# Mutating a minibinder against an archaeal nucleotidyl transferase domain protein

The target is a polymerase nucleotidyl transferase domain-containing protein from Archaea.

Target sequence: MAKEKNIKRITRQYIQRLARNMTINKVILTGSWASGTYLEDSDIDLIIVSDGFSAMPVPERLRYLQKEWKNRIPLEAFGYTVEEFRKLRQRSTYVKDAIRNGIVLEETRFERPKKVRSEAVRGGGLHSPK

Starting binder sequence: MSEEEKELRRRIRGLQYLDQIQFGDVTKEEKVEIIEEALKKDIKLLKDVVLAYLYSLSKEKKEKFLKKFKSAKDPEEALKIFKEIV

In silico complex, binder last:
Amino acid sequence: MAKEKNIKRITRQYIQRLARNMTINKVILTGSWASGTYLEDSDIDLIIVSDGFSAMPVPERLRYLQKEWKNRIPLEAFGYTVEEFRKLRQRSTYVKDAIRNGIVLEETRFERPKKVRSEAVRGGGLHSPK
Amino acid sequence: MSEEEKELRRRIRGLQYLDQIQFGDVTKEEKVEIIEEALKKDIKLLKDVVLAYLYSLSKEKKEKFLKKFKSAKDPEEALKIFKEIV
């Protein structure tokens, strides 16, 4: 319980740092922390959706996301544009699982946690003009 | 954590890196850079990512490189084989 609050707080601080340089459209916490199967040495697993990645090649995204991480807990973060994420929903088992079972930490700074699992009633994410 | 759980996590993470390699207009050099980032995280992860990539190739390419990859003794040989594929 206290460890989970700490992870969410650390991750939200990280998201705030990223938001200084780009619009953050969505952040999903996945993996063992999202499912409650975490261990002492578990990585923090994030999917970060931002059109700020459109001009950034994938290797640069990986390095950038790691460079901005200021905590000793291991991070695995993957960045996608809104359109890339929409496409991956159709093809990636990992992304499908993250949408289904992940914890949304950020989505346009409005509360939408109850709507993550319902594709038809999203308030602005995948229905955005892109 | 059991050894089975550790292996499952590595396989799942390998699929995340495979998504990066196969998505968009990723160049040959960028594919290598992505694999090198995975190697920095976990040497064992390299094996899972490259193997997953081989199974995504055409039958002809897969058969050609799968034998070489299975005989690779260490991560450096595995990376060298990956560079030949892309």
């Amino acid at each position: 319980m206290a460890k989970e609050k700490n992870i969410k707080r650390i991750t939200r601080q990280y998201i705030q740092r990223l938001a200084r340089n780009m619009t953050i459209n969505k952040v999903i916490l996945t993996g063992s922390w999202a499912s409650g199967t975490y261990l002492e040495d578990s990585d923090i697993d994030l999917i970060i959706v931002s059109d700020g990645f459109s001009a950034m090649p994938v290797p640069e995204r990986l390095r950038y996301l790691q460079k901005e991480w200021k905590n000793r807990i291991p991070l695995e973060a993957f960045g996608y544009t809104v359109e890339e994420f929409r496409k991956l929903r159709q093809r990636s088992t990992y992304v499908k699982d993250a949408i289904r079972n992940g914890i949304v930490l950020e989505e346009t700074r409005f509360e939408r946690p109850k709507k993550v699992r319902s594709e038809a009633v999203r308030g602005g994410g995948l229905h955005s003009p892109k | 954590m059991s050894e089975e759980e550790k292996e499952l996590r590595r396989r799942i993470r390998g699929l995340q890196y495979l998504d990066q390699i196969q998505f968009g207009d990723v160049t040959k050099e960028e594919k290598v850079e992505i694999i090198e980032e995975a190697l920095k995280k976990d040497i064992k992860l390299l094996k899972d990512v490259v193997l997953a990539y081989l199974y995504s190739l055409s039958k002809e390419k897969k058969e050609k490189f799968l034998k070489k990859f299975k005989s690779a003794k260490d991560p450096e040989e595995a990376l060298k084989i990956f560079k030949e594929i892309v």

All structures here, and the effects of all mutations, are computed predictions rather than measurements.

## Round 1: glutamine 20 to tryptophan, glutamate 33 to serine

In the binder's first helix, Gln20 lies against target Val58, Phe78 and Tyr80, hydrogen bonding to the last. In its second helix, Glu33 touches target Pro59 and forms a salt bridge with Arg63.

The double mutant is predicted to bind far less avidly than the starting design, our first baseline. It has no reliable placement on the target, so we can only suspect crowding by tryptophan or the missing salt bridge.

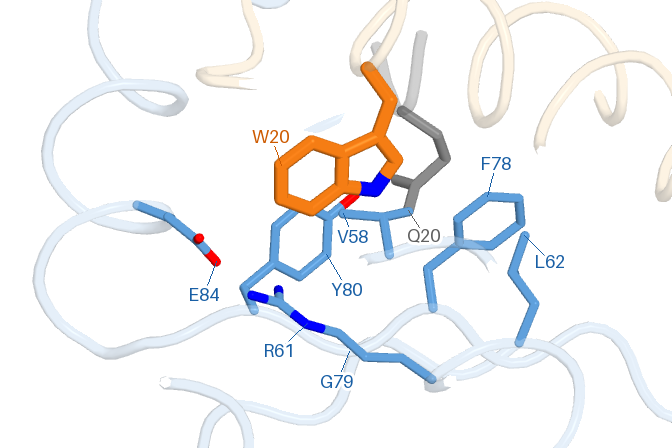
Glutamine 20 to tryptophan, with the old side chain gray, the new one orange, and target residues including Val58, Phe78 and Tyr80 blue. In every panel, a dashed line is a polar contact in that particular model; a bond that most other predictions lack is treated as absent in the text.

## Round 2: glutamine 16 to isoleucine, lysine 41 to threonine

Binder Gln16, in helix 1, touches target Phe78 and hydrogen bonds to Tyr94. Binder Lys41, in helix 2, pairs with target Glu76 and hydrogen bonds to Gln66 and the Leu75 backbone.

The computed outcome is a greatly destabilized complex. Its geometry is uncertain, but these shorter side chains probably cannot reproduce the polar links.

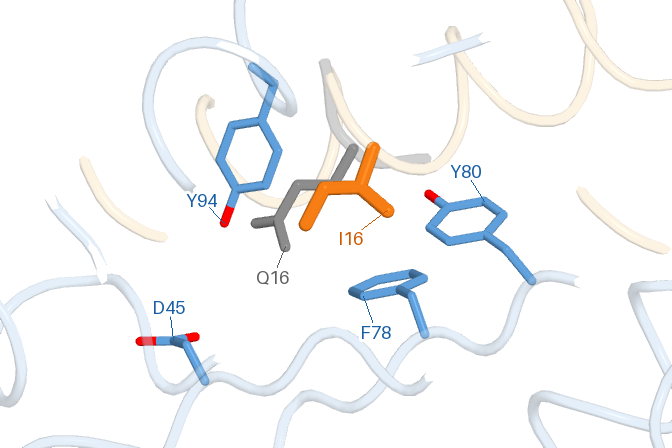
Glutamine 16 to isoleucine, near target Phe78 and Tyr94.

## Round 3: arginine 9 to glutamine, tyrosine 17 to asparagine

On binder helix 1, Arg9 hydrogen bonds to target Ser42 and the Thr37 backbone, while Tyr17 bonds to target Glu76 and rests on Phe78.

With these mutations applied, predicted binding drops sharply. No dependable pose emerges; losing arginine's reach or tyrosine's ring may be responsible.

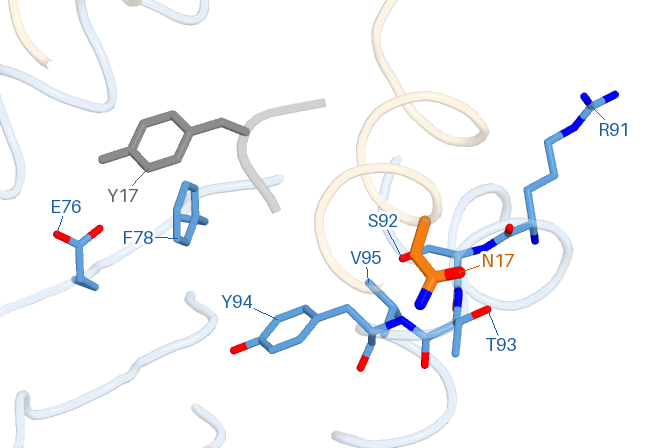
Tyrosine 17 to asparagine, laid onto the earlier design's pose beside target Glu76 and Phe78.

## Round 4: phenylalanine 23 to asparagine, glutamate 30 to isoleucine

Binder Phe23, ending helix 1, contacts target Glu84, Lys87 and Leu88. Binder Glu30, in helix 2, touches target Pro59.

These mutations severely undermine the modelled interaction, leaving the binder's position unresolved. Small, polar asparagine is plausibly a poor substitute for a ring that covers leucine.

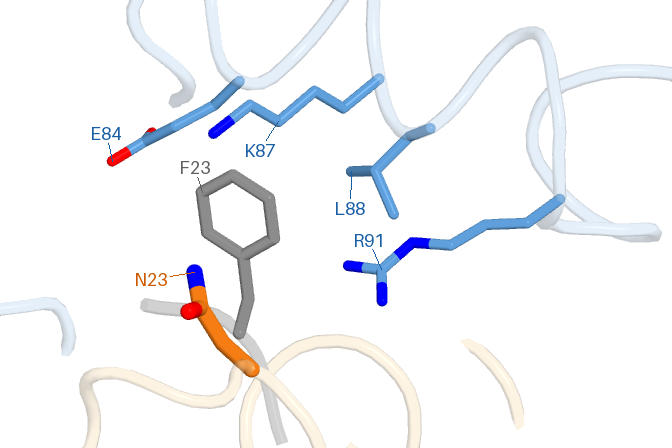
Phenylalanine 23 to asparagine, near target Glu84, Lys87 and Leu88.

## Round 5: glycine 24 to threonine, valine 86 to leucine

Gly24 sits in the loop after binder helix 1, and Val86 ends the chain. Neither touches the target consistently.

The model suggests that affinity is higher than before, and both mutations enter the baseline. Thr24 now meets target Val58, Tyr80 and Glu84. Nearby, binder Val26 reaches target Val58, and binder Phe23 trades target Glu84 for Arg91. Since Leu86 makes no lasting contact, filling the space beside the loop is the likelier explanation, though neither mutation is tested alone.

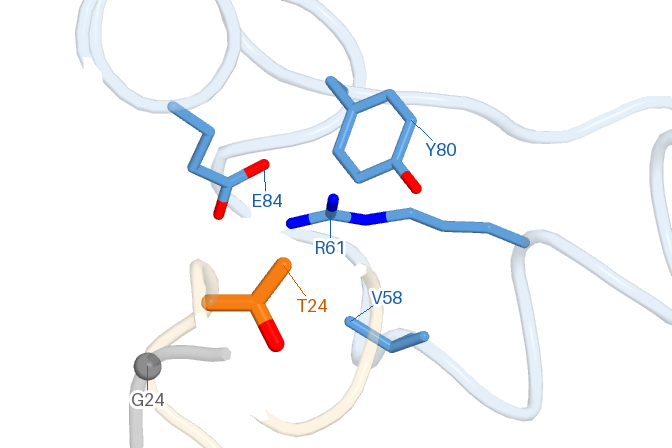
Glycine 24 to threonine, among target Val58, Tyr80 and Glu84.

## Round 6: glutamine 20 to methionine, aspartate 25 to asparagine

In this baseline, binder Gln20 contacts target Val58, Leu62, Phe78 and Tyr80. Asp25, in the binder's loop, only grazes target Glu84.

The mutant is expected to bind about as well as the baseline, which stays in place. Met20 keeps the same neighbours, and Asn25 has no stable contact. Flexible, unbranched methionine probably fits this hydrophobic patch much as glutamine does.

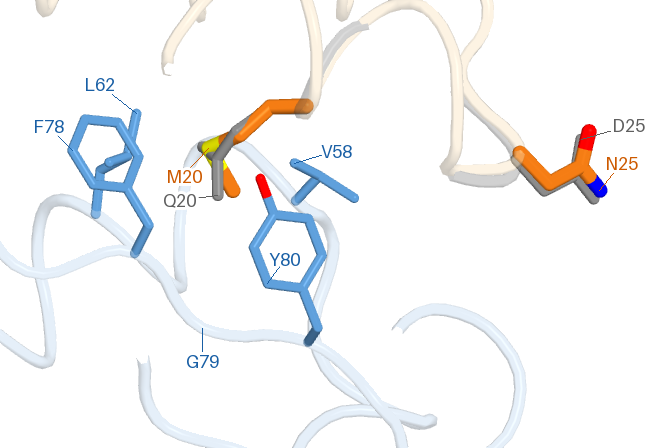
Glutamine 20 to methionine and aspartate 25 to asparagine, with target Val58, Leu62 and Tyr80.

## Round 7: glutamine 20 to methionine, isoleucine 34 to valine

Binder Gln20 occupies that same patch, while Ile34, in helix 2, covers target Val58, Pro59 and Leu62.

The predicted outcome is essentially unchanged stability, and neither mutation is kept. Met20 again preserves its contacts. Val34, one carbon smaller, loses target Val58, at no evident cost in this pairing.

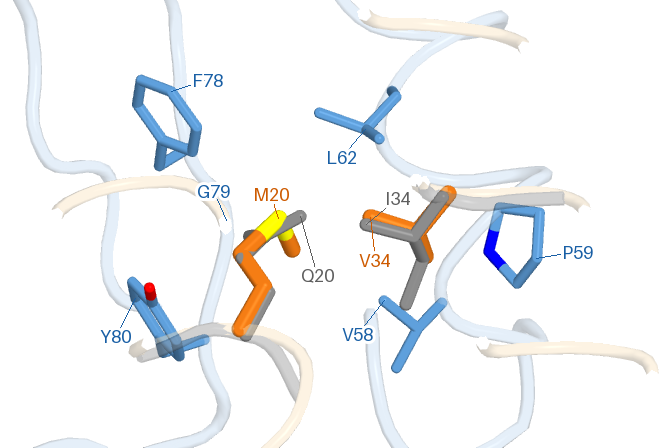
Glutamine 20 to methionine and isoleucine 34 to valine, with target Val58, Pro59 and Leu62.

## Round 8: glutamine 16 to histidine, tyrosine 17 to arginine

Binder Gln16 and Tyr17 both touch target Phe78, and hydrogen bond to target Tyr94 and Glu76 respectively.

When both are replaced, computed binding falls steeply. His16 bonds to target Tyr80 and Ser92 instead, and Arg17 forms a salt bridge with target Glu76. Binder Arg13 loses its own bridge to that glutamate, and binder Met1 and Arg9 release target Leu39 and Thr37. The new bonds may come at the expense of the helix's existing fit.

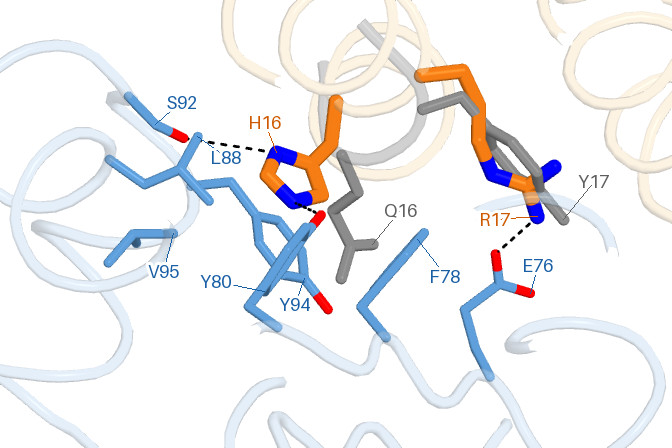
Glutamine 16 to histidine and tyrosine 17 to arginine, with target Glu76, Tyr80 and Tyr94.

## Round 9: phenylalanine 23 to leucine, glutamate 30 to phenylalanine

Binder Phe23 leans on target Leu88 and Arg91, and binder Glu30 on target Pro59.

The pair badly weakens the predicted interaction, and no trustworthy arrangement results. Leucine may cover too little surface, or a ring may be too bulky beside the proline.

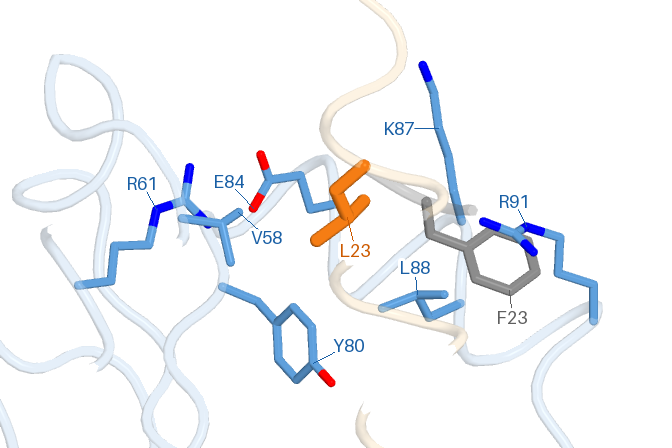
Phenylalanine 23 to leucine, near target Leu88 and Arg91.

## Round 10: glutamine 16 to tryptophan, glutamine 20 to valine

These binder glutamines, a helical turn apart, share target Phe78, and Gln16 also bonds to target Tyr94.

The model puts affinity much lower than before. Trp16 reaches target Thr30 and Ile47 but loses the hydrogen bond, and Val20 falls short of target Leu62. Added hydrophobic contact apparently cannot offset these losses.

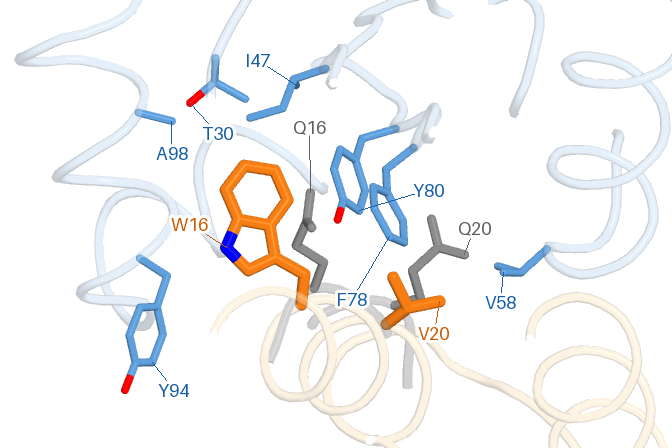
Glutamine 16 to tryptophan and glutamine 20 to valine, with target Ile47, Phe78 and Tyr94.

## Round 11: arginine 13 to glutamate, aspartate 19 to glutamate

On binder helix 1, Arg13 forms salt bridges with target Asp43, Asp45 and Glu76. Binder Asp19 touches target Leu88 and hydrogen bonds to Ser92.

The mutant is predicted to bind less avidly than the baseline. Glu19 retains aspartate's contacts, whereas Glu13 brings negative charge close to target Asp43 and Glu76, making repulsion the likely cause.

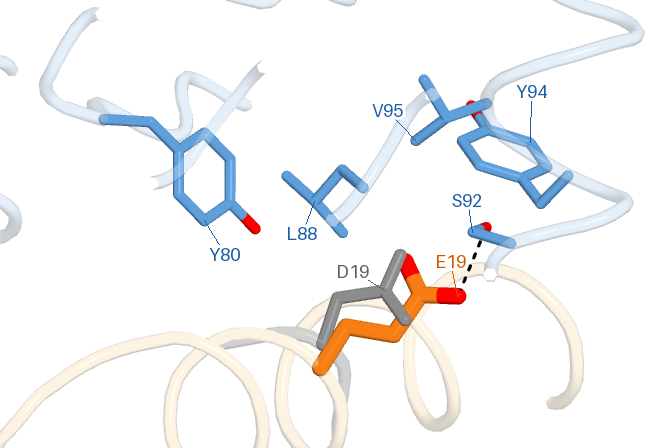
Aspartate 19 to glutamate, near target Leu88 and Ser92.

## Round 12: arginine 9 to leucine, glutamine 20 to glutamate

In the baseline, binder Arg9 hydrogen bonds to target Ser32 and Thr37, and binder Gln20 sits against the patch around target Phe78.

The modelled complex is strongly destabilized, with no credible pose. Leucine's side chain cannot hydrogen bond, and burying glutamate's charge is probably costly too.

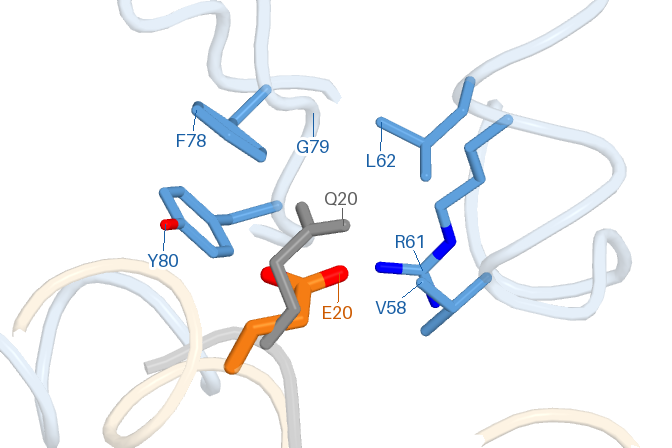
Glutamine 20 to glutamate, among target Val58, Leu62 and Phe78.

## Round 13: tyrosine 17 to threonine, glutamate 30 to lysine

Binder Tyr17 engages target Glu76 and Phe78, while binder Glu30 meets target Pro59.

With both changes, expected binding goes far down. The new contacts cannot be assigned, so the missing ring and the reversed charge both remain suspects.

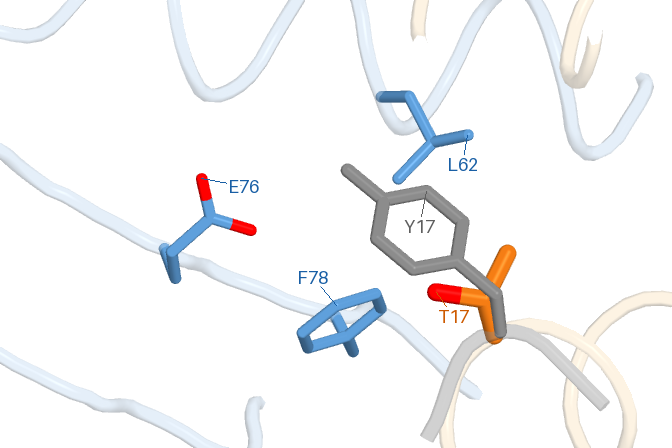
Tyrosine 17 to threonine, superimposed on the earlier design's pose near target Glu76 and Phe78.

## Round 14: arginine 13 to glutamate, glutamate 37 to aspartate

Binder Arg13 faces the target's acidic cluster. Glu37, in binder helix 2, touches target Leu62 and pairs with Arg63.

Together the mutations deeply undermine the computed interaction. Glu13 lies near the like charge of target Glu76, and Asp37 loses the salt bridge. Binder Tyr17 and Lys41 lose hydrogen bonds to target Glu76 and Gln66, and binder Ile34 leaves target Leu62. Both helices seem to loosen.

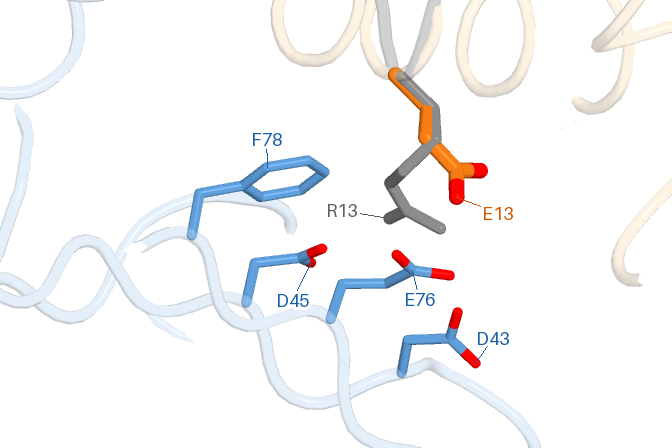
Arginine 13 to glutamate, near target Asp43, Asp45 and Glu76.

## Round 15: arginine 13 to lysine, glutamate 37 to aspartate

Again, binder Arg13 starts out paired with the target's acids, and binder Glu37 with target Arg63.

The model suggests lower affinity than the baseline's. Lys13 bridges to target Asp43 and Glu76 but not Asp45. Asp37 again misses target Arg63, and the same neighbouring contacts disappear. Only position 13 differs from round 14, so the milder loss probably reflects keeping its positive charge.

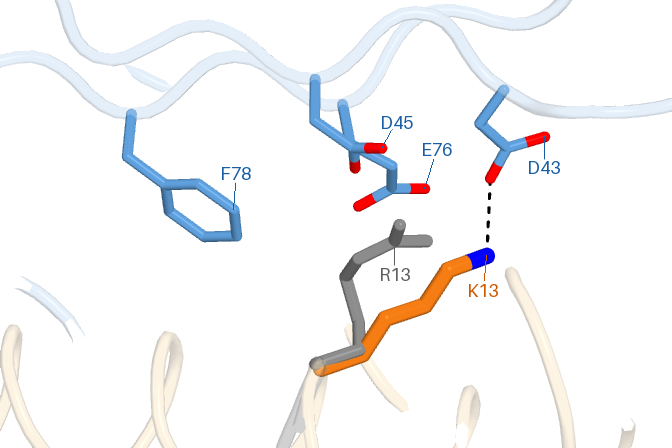
Arginine 13 to lysine, near target Asp43, Asp45 and Glu76.

## Round 16: glutamine 20 to phenylalanine, isoleucine 34 to valine

Binder Gln20 and Ile34 approach target Val58 and Leu62 from different helices.

This mutant is expected to bind far less avidly than the baseline, and its docking is uncertain. It differs from round 7 only in having phenylalanine instead of methionine, which suggests that a rigid ring does not fit at position 20.

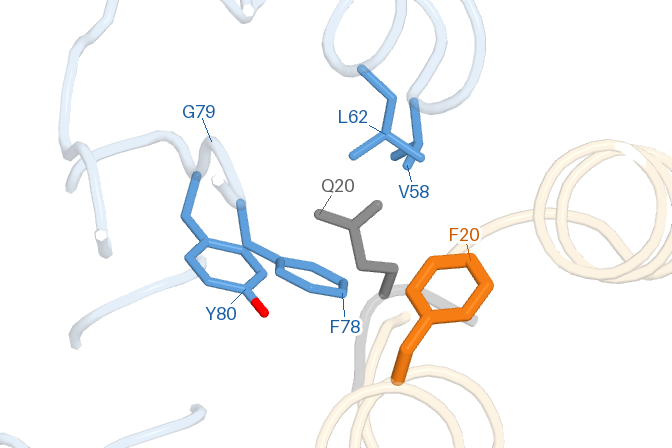
Glutamine 20 to phenylalanine, among target Val58, Phe78 and Tyr80.

## Round 17: threonine 24 to valine, aspartate 25 to asparagine

In the binder's loop, Thr24 contacts target Val58, Tyr80 and Glu84, while Asp25 just brushes that glutamate.

The predicted outcome is a more stable complex, and both mutations join the baseline. Val24 keeps the same partners and Asn25 has no steady one, so contacts alone do not explain the gain. Exchanging a hydroxyl for a methyl may suit the nonpolar neighbours, and removing a charge may ease repulsion from target Glu84.

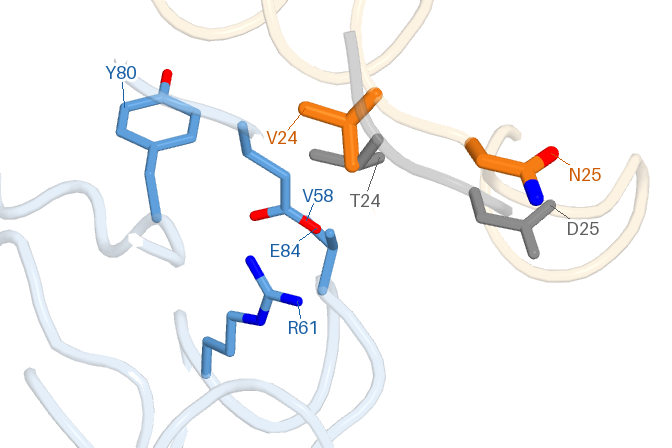
Threonine 24 to valine and aspartate 25 to asparagine, with target Val58, Tyr80 and Glu84.

## Round 18: arginine 9 to lysine, glutamine 20 to methionine

Binder Arg9 now touches target Leu39 and hydrogen bonds to Ser42. Binder Gln20 meets target Val58, Phe78 and Tyr80.

With these substitutions, predicted binding goes down. Lys9 contacts target Asp43 instead, Met20 adds target Leu62, and binder Tyr17 loses its bond to target Glu76. Since methionine is tolerated in earlier rounds, losing arginine's hydrogen-bonding group is the likelier cause.

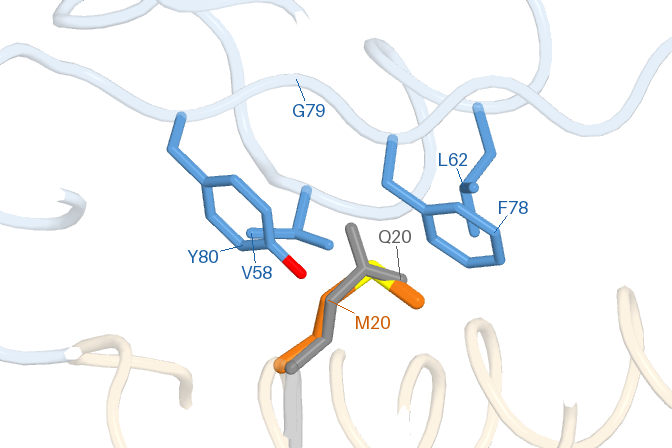
Glutamine 20 to methionine, among target Val58, Leu62 and Phe78.

## Round 19: isoleucine 34 to valine, lysine 70 to leucine

Binder Ile34 rests on target Val58, Pro59 and Leu62. Lys70, in binder helix 4, has no persistent target contact.

Modelled affinity ends up lower than before, so the baseline stands. Val34 keeps the same partners, Leu70 gains none, and binder Gln20 adds a hydrogen bond to target Tyr80. These contacts do not account for the decline.

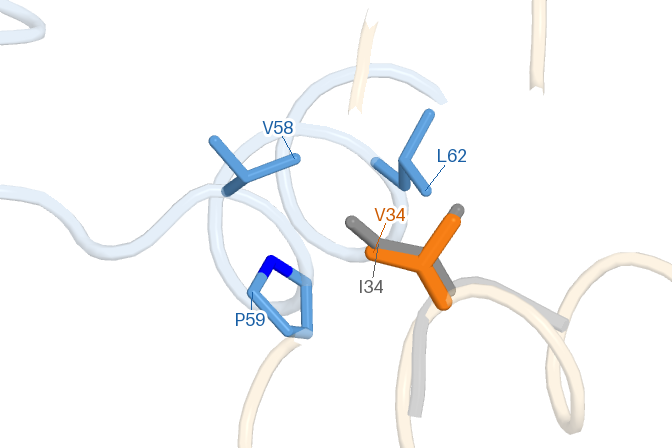
Isoleucine 34 to valine, beside target Val58, Pro59 and Leu62.

## The final design

The best design comes from round 17 and is predicted to bind far better than the start, with a confidently modelled interface. It carries glycine 24 to valine, aspartate 25 to asparagine and valine 86 to leucine.

Final binder sequence: MSEEEKELRRRIRGLQYLDQIQFVNVTKEEKVEIIEEALKKDIKLLKDVVLAYLYSLSKEKKEKFLKKFKSAKDPEEALKIFKEIL

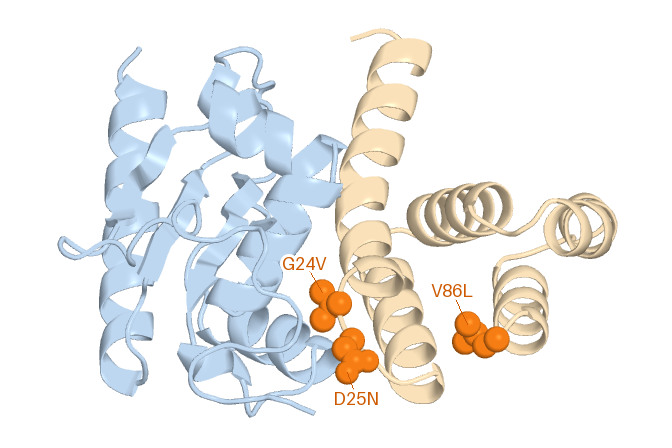
The final complex, with the target pale blue, the binder pale orange, and side chains that differ from the start as orange spheres.

## What this target wants from a binder

The predictions favor a hydrophobic centre bordered by matching charges, although paired mutations leave most individual preferences as inferences.

At the centre, around target Val58, Leu62, Phe78 and Tyr80, they favor a flexible, uncharged side chain at binder position 20: glutamine, with methionine sometimes tolerated. Isoleucine is the safer choice at 34. In the binder's loop they favor a small branched residue at 24, best as valine beside a neutral Asn25.

Around this centre, they favor binder Arg13 facing the target's acidic cluster, Lys41 facing target Glu76, and glutamates at 33 and 37 long enough to reach target Arg63. They also favor keeping the hydrogen bonds of binder Arg9, Gln16 and Tyr17, the ring of binder Phe23 against target Leu88, and binder Glu30 beside target Pro59.

The predictions argue against rings or negative charge at binder position 20, negative charge at 13, and shortened side chains at 17, 23 or 37. They also warn that new contacts can be a poor trade when they displace established hydrogen bonds and salt bridges.